Interviewer: The target is a muconolactone Delta-isomerase family protein from an unclassified Salinisphaera.

Target sequence: MDVFFRVQLTKPESMSLAEFFEVWISETEAVMGARDAGVIKWVYKVAGQYEVLGVIAVDSAEHLDELIHQLPVWRDSAGHTVVDMEWLPLTDYAAWSTQMKAHNAG

Starting nanobody, numbered sequentially: DVQLVESGGGLVHPGGSLRLSCAASGRTVSSYLLGWFRQAPGKDREFVAAIGARSDNTYYADSVQGRFTISRDNDKNSVYLQMNSLKPEDTAVYYCAAISVFTSSPTVESVDYWGRGTQVTVSS

Structure prediction before any mutation:
Amino acid sequence: MDVFFRVQLTKPESMSLAEFFEVWISETEAVMGARDAGVIKWVYKVAGQYEVLGVIAVDSAEHLDELIHQLPVWRDSAGHTVVDMEWLPLTDYAAWSTQMKAHNAG
Amino acid sequence: DVQLVESGGGLVHPGGSLRLSCAASGRTVSSYLLGWFRQAPGKDREFVAAIGARSDNTYYADSVQGRFTISRDNDKNSVYLQMNSLKPEDTAVYYCAAISVFTSSPTVESVDYWGRGTQVTVSS
């Protein structure tokens, strides 16, 4: 299943800017690896903001949870740099159209 | 809990060819890069080749680029390494590996699961 994600970041007062960027450089390298492997279908940083949007392909909600905890932000105890996140499970748009057509035919 | 079983190793003359196979199984196998590392006697284990989890992207060490080809059969959860133009320097134990997708380049530290290894010997 595909899952849309939106992650919003902030630099905590306890962290220097260099420390904050060091964690998020590691995160971007991991995310780009996952994109090149096809697990992340696309990913972008929102211009002018500490915010990341993308889509991840997983086999289940349990699999999603396992993968999230392998990312450097969570693995390296930098989760306090994340101030908000959304995870939206997605369905295929053509499948949605088919479901509606099937409903109206019956 | 990915399991990896290699086959296809053996003895071959220089310039010859071999095809290695790795059968992968497990709940999350489709979310790993699958690939190969090798270890020659007295040397550290080194990356050889890998293929994307859900993409056709391939990754090769410089020493094998153009001679080795990696492929993946997702229906069988298998990865294959076609080794052509083999040299004595390619002599090693070859390990199938399930490699974390959260890496910009595969290293030994990025491998989550290893196979048992298969011996490849290139000798006259």

Designer: All structures and binding effects here are computed, not measured, and may be mistaken.

Interviewer: What happens with S31T and R54I? The binder's Ser31, in CDR1, hydrogen-bonds to target His63. Arg54, in CDR2, rests against target Gly38, Val39 and Ala57 and forms a salt bridge with Asp59.

Designer: Predicted affinity decreases sharply, and no reliable binding arrangement emerges. Isoleucine cannot pair with Asp59, which may matter, though either replacement could be responsible.

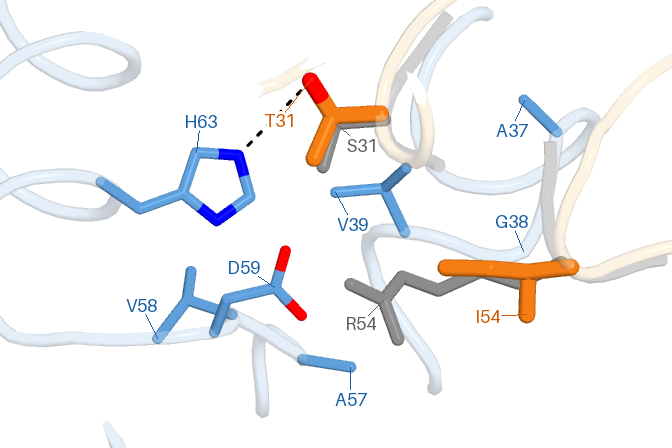
R54I and S31T near target Ala57, Asp59 and His63, with old side chains gray, new ones orange and target residues blue. Here and below, any dashes link polar atoms that lie close in one sampled model; only those that persist from model to model count as bonds in the text.

Interviewer: And L33Y with F102M? Leu33 touches target Ala37, while Phe102, in CDR3, sits among target Ala30, Ala34, Leu67, Gln70 and Leu71.

Designer: Predicted affinity decreases, and the binder's placement is uncertain. Methionine may fill that largely nonpolar pocket less well, or tyrosine may crowd Ala37.

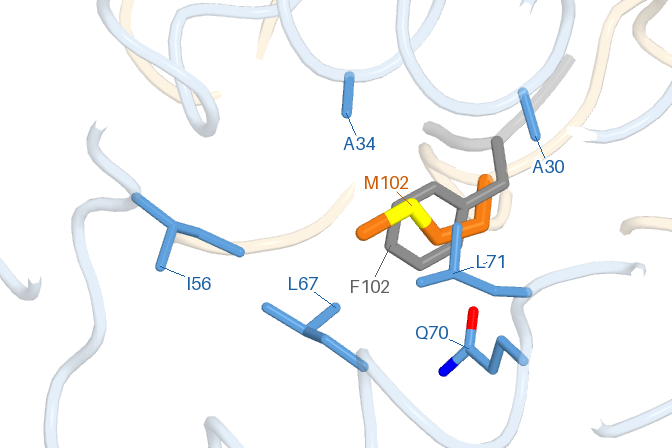
F102M with target Ala30, Ala34, Leu67 and Leu71.

Interviewer: Next, R27H and D112E. Arg27 forms a salt bridge with target Glu66, and Asp112 only grazes target Gln70.

Designer: Predicted affinity is essentially unchanged, so the starting design stays. His27 makes no lasting contact and Glu112 remains peripheral, suggesting that the salt bridge is dispensable.

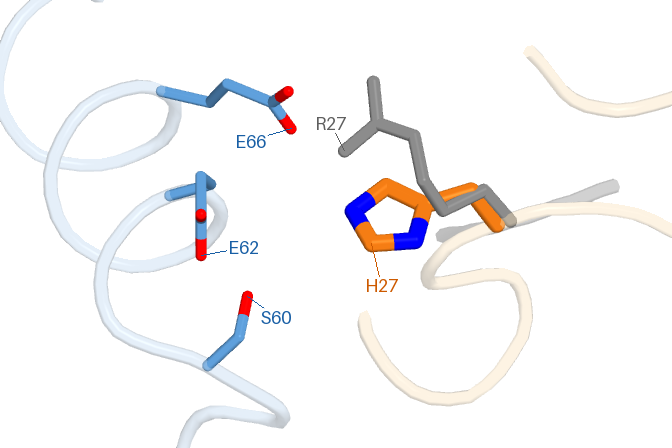
R27H with target Glu62 and Glu66.

Interviewer: What about G52Q and Y59R in CDR2? Gly52 brushes target Ala37, and Tyr59 lightly touches target Asp36 and Ala37.

Designer: There is a large decrease in predicted affinity, with no dependable model of the complex. Glycine has no side chain, so glutamine may lack room, but Arg59 could also contribute.

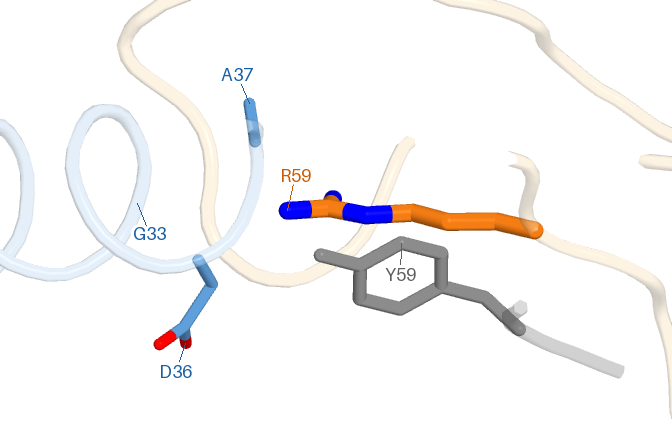
Y59R with target Gly33, Asp36 and Ala37.

Interviewer: How do G52K and D112Q fare, at the positions just reaching target Ala37 and Gln70?

Designer: Predicted affinity again decreases steeply, without a convincing fit. Both designs with a long side chain at 52 suggest that space is tight, although neither isolates it.

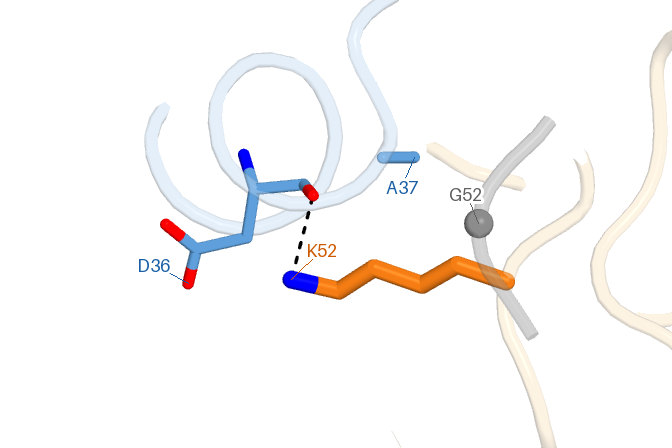
G52K with target Asp36 and Ala37.

Interviewer: Then A53S and R54L? Both original residues make backbone hydrogen bonds to target Ala37, and Arg54 also reaches target Asp59.

Designer: This design decreases predicted affinity greatly and leaves the docking unresolved. Leucine probably cannot supply arginine's reach and charge, while serine's part is unknown.

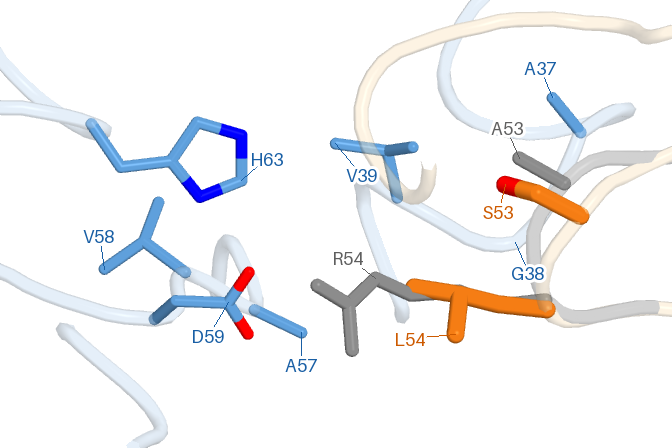
R54L and A53S with target Ala37, Val39 and Asp59.

Interviewer: What of T28Q and S55N? Thr28 leans on target His63, and Ser55 hydrogen-bonds to the backbone of target Asp36 and Ala37.

Designer: Predicted affinity increases, making this the best design so far, and both carry forward. Gln28 keeps His63 and adds a hydrogen bond to target Glu66. Asn55 keeps the Asp36 bond and lies against Ala37 and Gly38, while Arg54 gains a bond to the target's Ala57 backbone. The longer amides plausibly reach more surface.

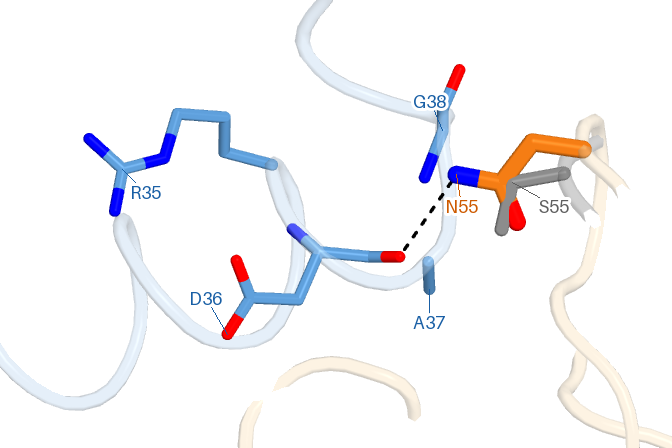
S55N with target Asp36, Ala37 and Gly38.

Interviewer: On that background, R27K and R54Y? Arg27 now pairs with target Glu62 and Glu66, and Arg54 with target Asp59.

Designer: Against the best design so far, predicted affinity decreases heavily, and no trustworthy complex forms. Lysine preserves the charge at 27, so the bulky, neutral tyrosine is the likelier cause.

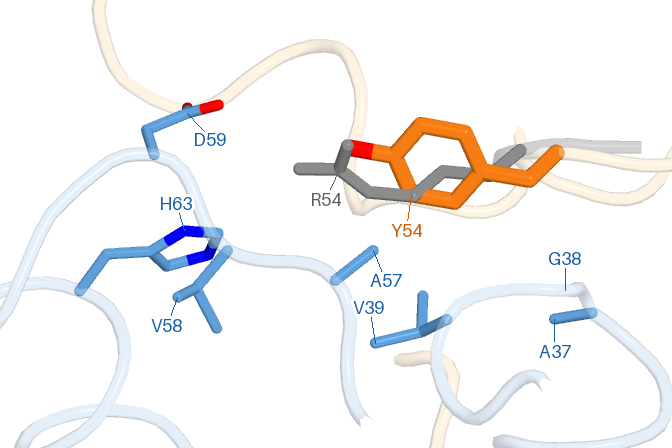
R54Y with target Val39, Ala57 and Asp59.

Interviewer: And L33F with R54K, changing the leucine on target Ala37 and that same arginine?

Designer: Predicted affinity decreases. Phe33 touches target Asp36 and Ala37. Lys54 retains the packing but loses the Asp59 salt bridge and Ala57 hydrogen bond. Charge alone may not substitute for arginine's branched tip, though Phe33 could share the cost.

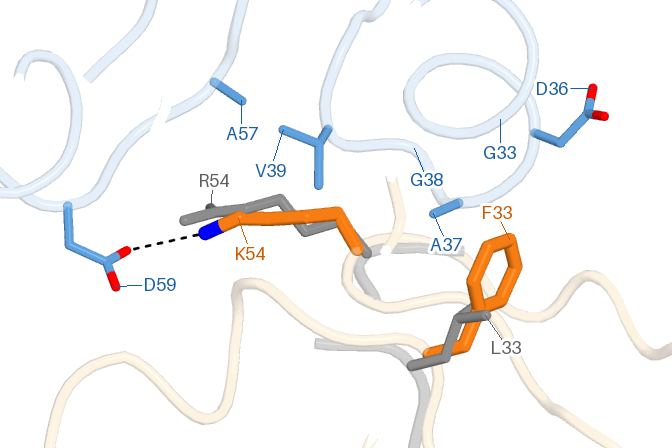
R54K and L33F with target Asp36, Ala37, Ala57 and Asp59.

Interviewer: Now F102W and D112K. Phe102 occupies the pocket by target Leu67 and Leu71, while Asp112 has no stable contact.

Designer: An increase in predicted affinity makes this the best design so far, with both replacements kept. Trp102 additionally reaches target Val31 and Ile40 and hydrogen-bonds to the Leu67 backbone. Lys112 merely skims Gln70, so the larger ring with its NH donor is the probable explanation.

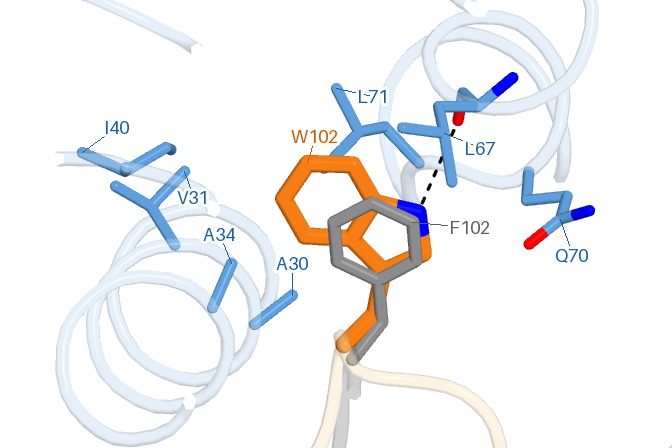
F102W with target Val31, Ile40, Leu67 and Leu71.

Interviewer: What do Q28N and S31P do? Gln28 bonds to target Glu66, Ser31 bonds to target His63, and both rest against that histidine.

Designer: They decrease predicted affinity. Asn28 bonds to target Asp59 instead, and Pro31 touches His63 without a hydrogen bond. Binder Tyr32 picks up Glu66, but Arg27 loses Glu62. A shorter amide and a rigid proline may reposition the loop unfavorably.

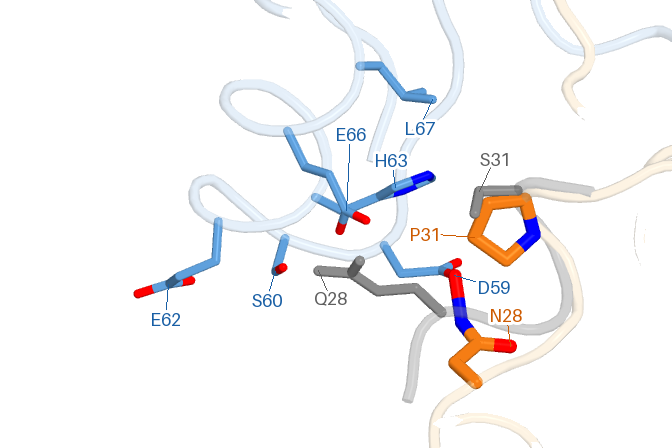
Q28N and S31P with target Asp59, His63 and Glu66.

Interviewer: Next, L33I and N57S. Leu33 contacts target Ala37, and Asn57 bonds to the target's Asp36 backbone.

Designer: Predicted affinity decreases here too. Both new residues keep those contacts, yet binder Val101 loses its packing against Ala37, and Gln28 its bond to Glu66. A subtle shift in fit is possible, but the contacts give no clear cause.

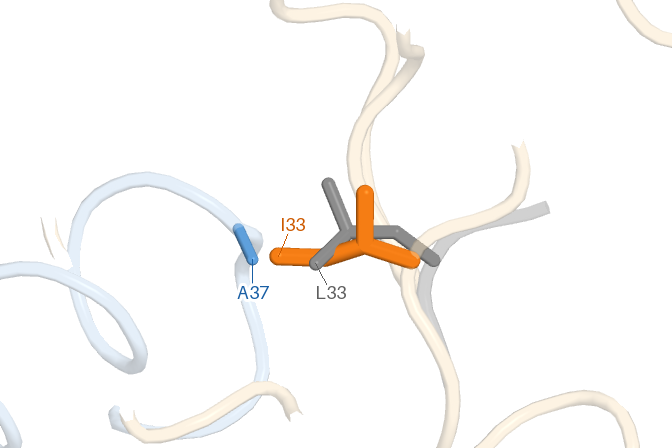
L33I with target Ala37.

Interviewer: How about S31R and K112R, replacing the serine on target His63 and the lysine near target Gln70?

Designer: Predicted affinity holds about level, and neither is adopted. Arg31 forms salt bridges with target Asp59, Glu62 and Glu66, and binder Tyr59 bonds to the Ala37 backbone. However, Arg27 loses Glu62, and Gln28 loses His63 and Glu66, so gains and losses seem to cancel. Arg112 stays marginal.

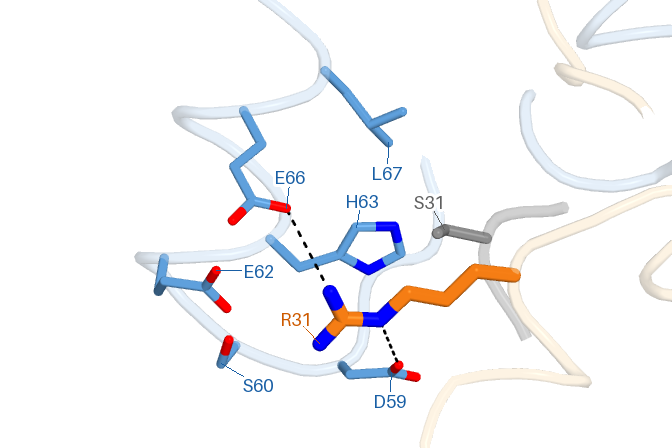
S31R with target Asp59, Glu62, His63 and Glu66.

Interviewer: And R54F with T103N? Arg54 spans target Ala37 to Val39 and Ala57 to Asp59, whereas Thr103 hardly touches target Ala30 and Gly33.

Designer: The decrease in predicted affinity is large, with no credible bound arrangement. Phenylalanine offers neither charge nor side-chain hydrogen bonds, which fits the earlier results at 54, though Asn103 may contribute.

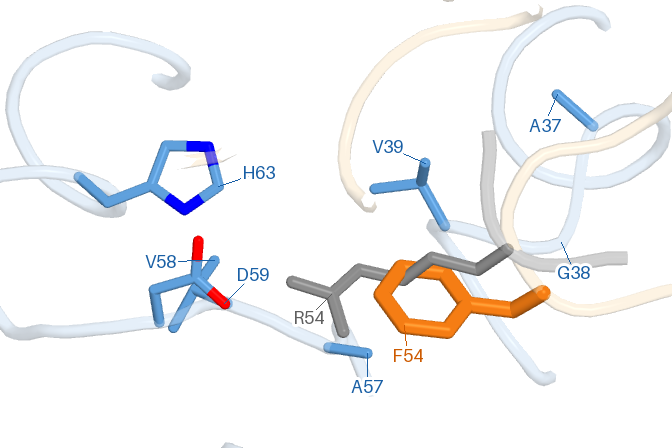
R54F with target Val39, Ala57, Val58 and Asp59.

Interviewer: What about S31F and Y32V? Ser31 bonds to target His63, and Tyr32 has no consistent target contact.

Designer: Predicted affinity increases, and both enter the best design so far. Phe31 covers target Ala57, Val58, Asp59 and His63, while Val32 stays out of contact. Arg27 gains a salt bridge with Asp59 and loses Glu62, and the hydrogen bonds from binder Gln28 and Ser30 disappear. Burying the ring plausibly outweighs those losses, though valine might help indirectly.

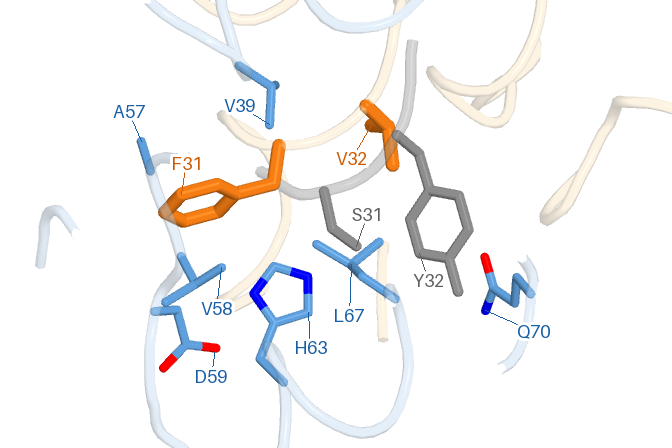
S31F and Y32V with target Ala57, Val58, Asp59 and His63.

Interviewer: Then Y59F and W102E? Tyr59 now bonds to the target's Asp36 backbone, and Trp102 fills its pocket, reaching target Ile56 too.

Designer: Predicted affinity decreases dramatically. Glu102 touches only Leu67 and Leu71, Phe59 rests on Asp36 without the bond, and Arg27 loses Asp59. Placing a charge in an underfilled, oily pocket is probably the main penalty.

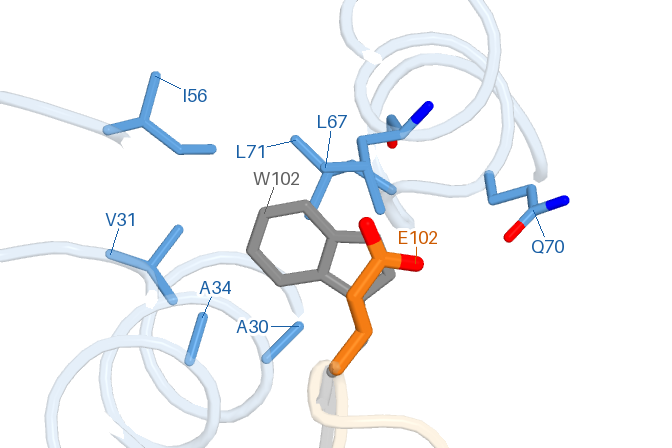
W102E with target Ala30, Val31, Ile56, Leu67 and Leu71.

Interviewer: Which design is best overall?

Designer: The one carrying T28Q, S31F, Y32V, S55N, F102W and D112K. Its predicted affinity is far above the start's, with moderate confidence in the modelled interface.

Final sequence: DVQLVESGGGLVHPGGSLRLSCAASGRQVSFVLLGWFRQAPGKDREFVAAIGARNDNTYYADSVQGRFTISRDNDKNSVYLQMNSLKPEDTAVYYCAAISVWTSSPTVESVKYWGRGTQVTVSS

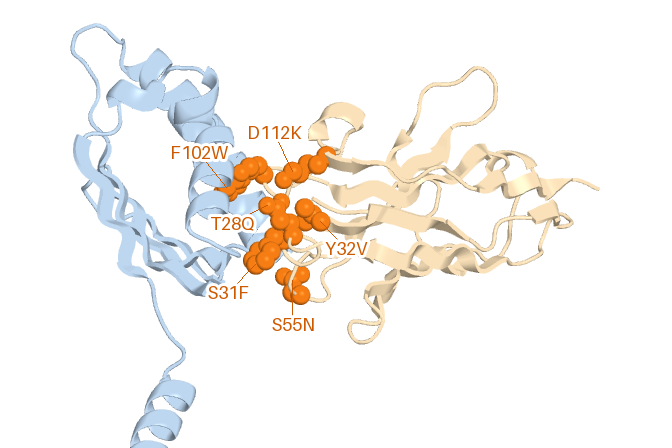
The whole final complex, with the target pale blue, the binder pale orange and side chains that differ from the start as orange spheres.

Interviewer: So what does this target want from a binder?

Designer: The predictions favor two aromatic anchors: tryptophan at binder position 102, in the pocket lined by target Val31, Ile40, Ile56, Leu67 and Leu71, and phenylalanine at 31, against target Ala57 to Asp59 and His63. Binder Leu33 and Val101 provide compact nonpolar contact around target Ala37, and Gln28 rests on His63.

In CDR2, they favor hydrogen bonds to the target's Asp36 and Ala37 backbone, from the main chain at 53 and 54 and from Asn55, Asn57 and Tyr59. Arginine is preferred at 54, where every replacement accompanies lower predicted affinity, although its Asp59 salt bridge is absent from the final model. Positions 27 and 112 look tolerant, and extra salt bridges from 31 bring no net gain.

Since all replacements come in pairs, the cautions are inferences: avoid long side chains at 52, nonpolar or aromatic ones at 54, proline at 31, and smaller or charged ones at 102.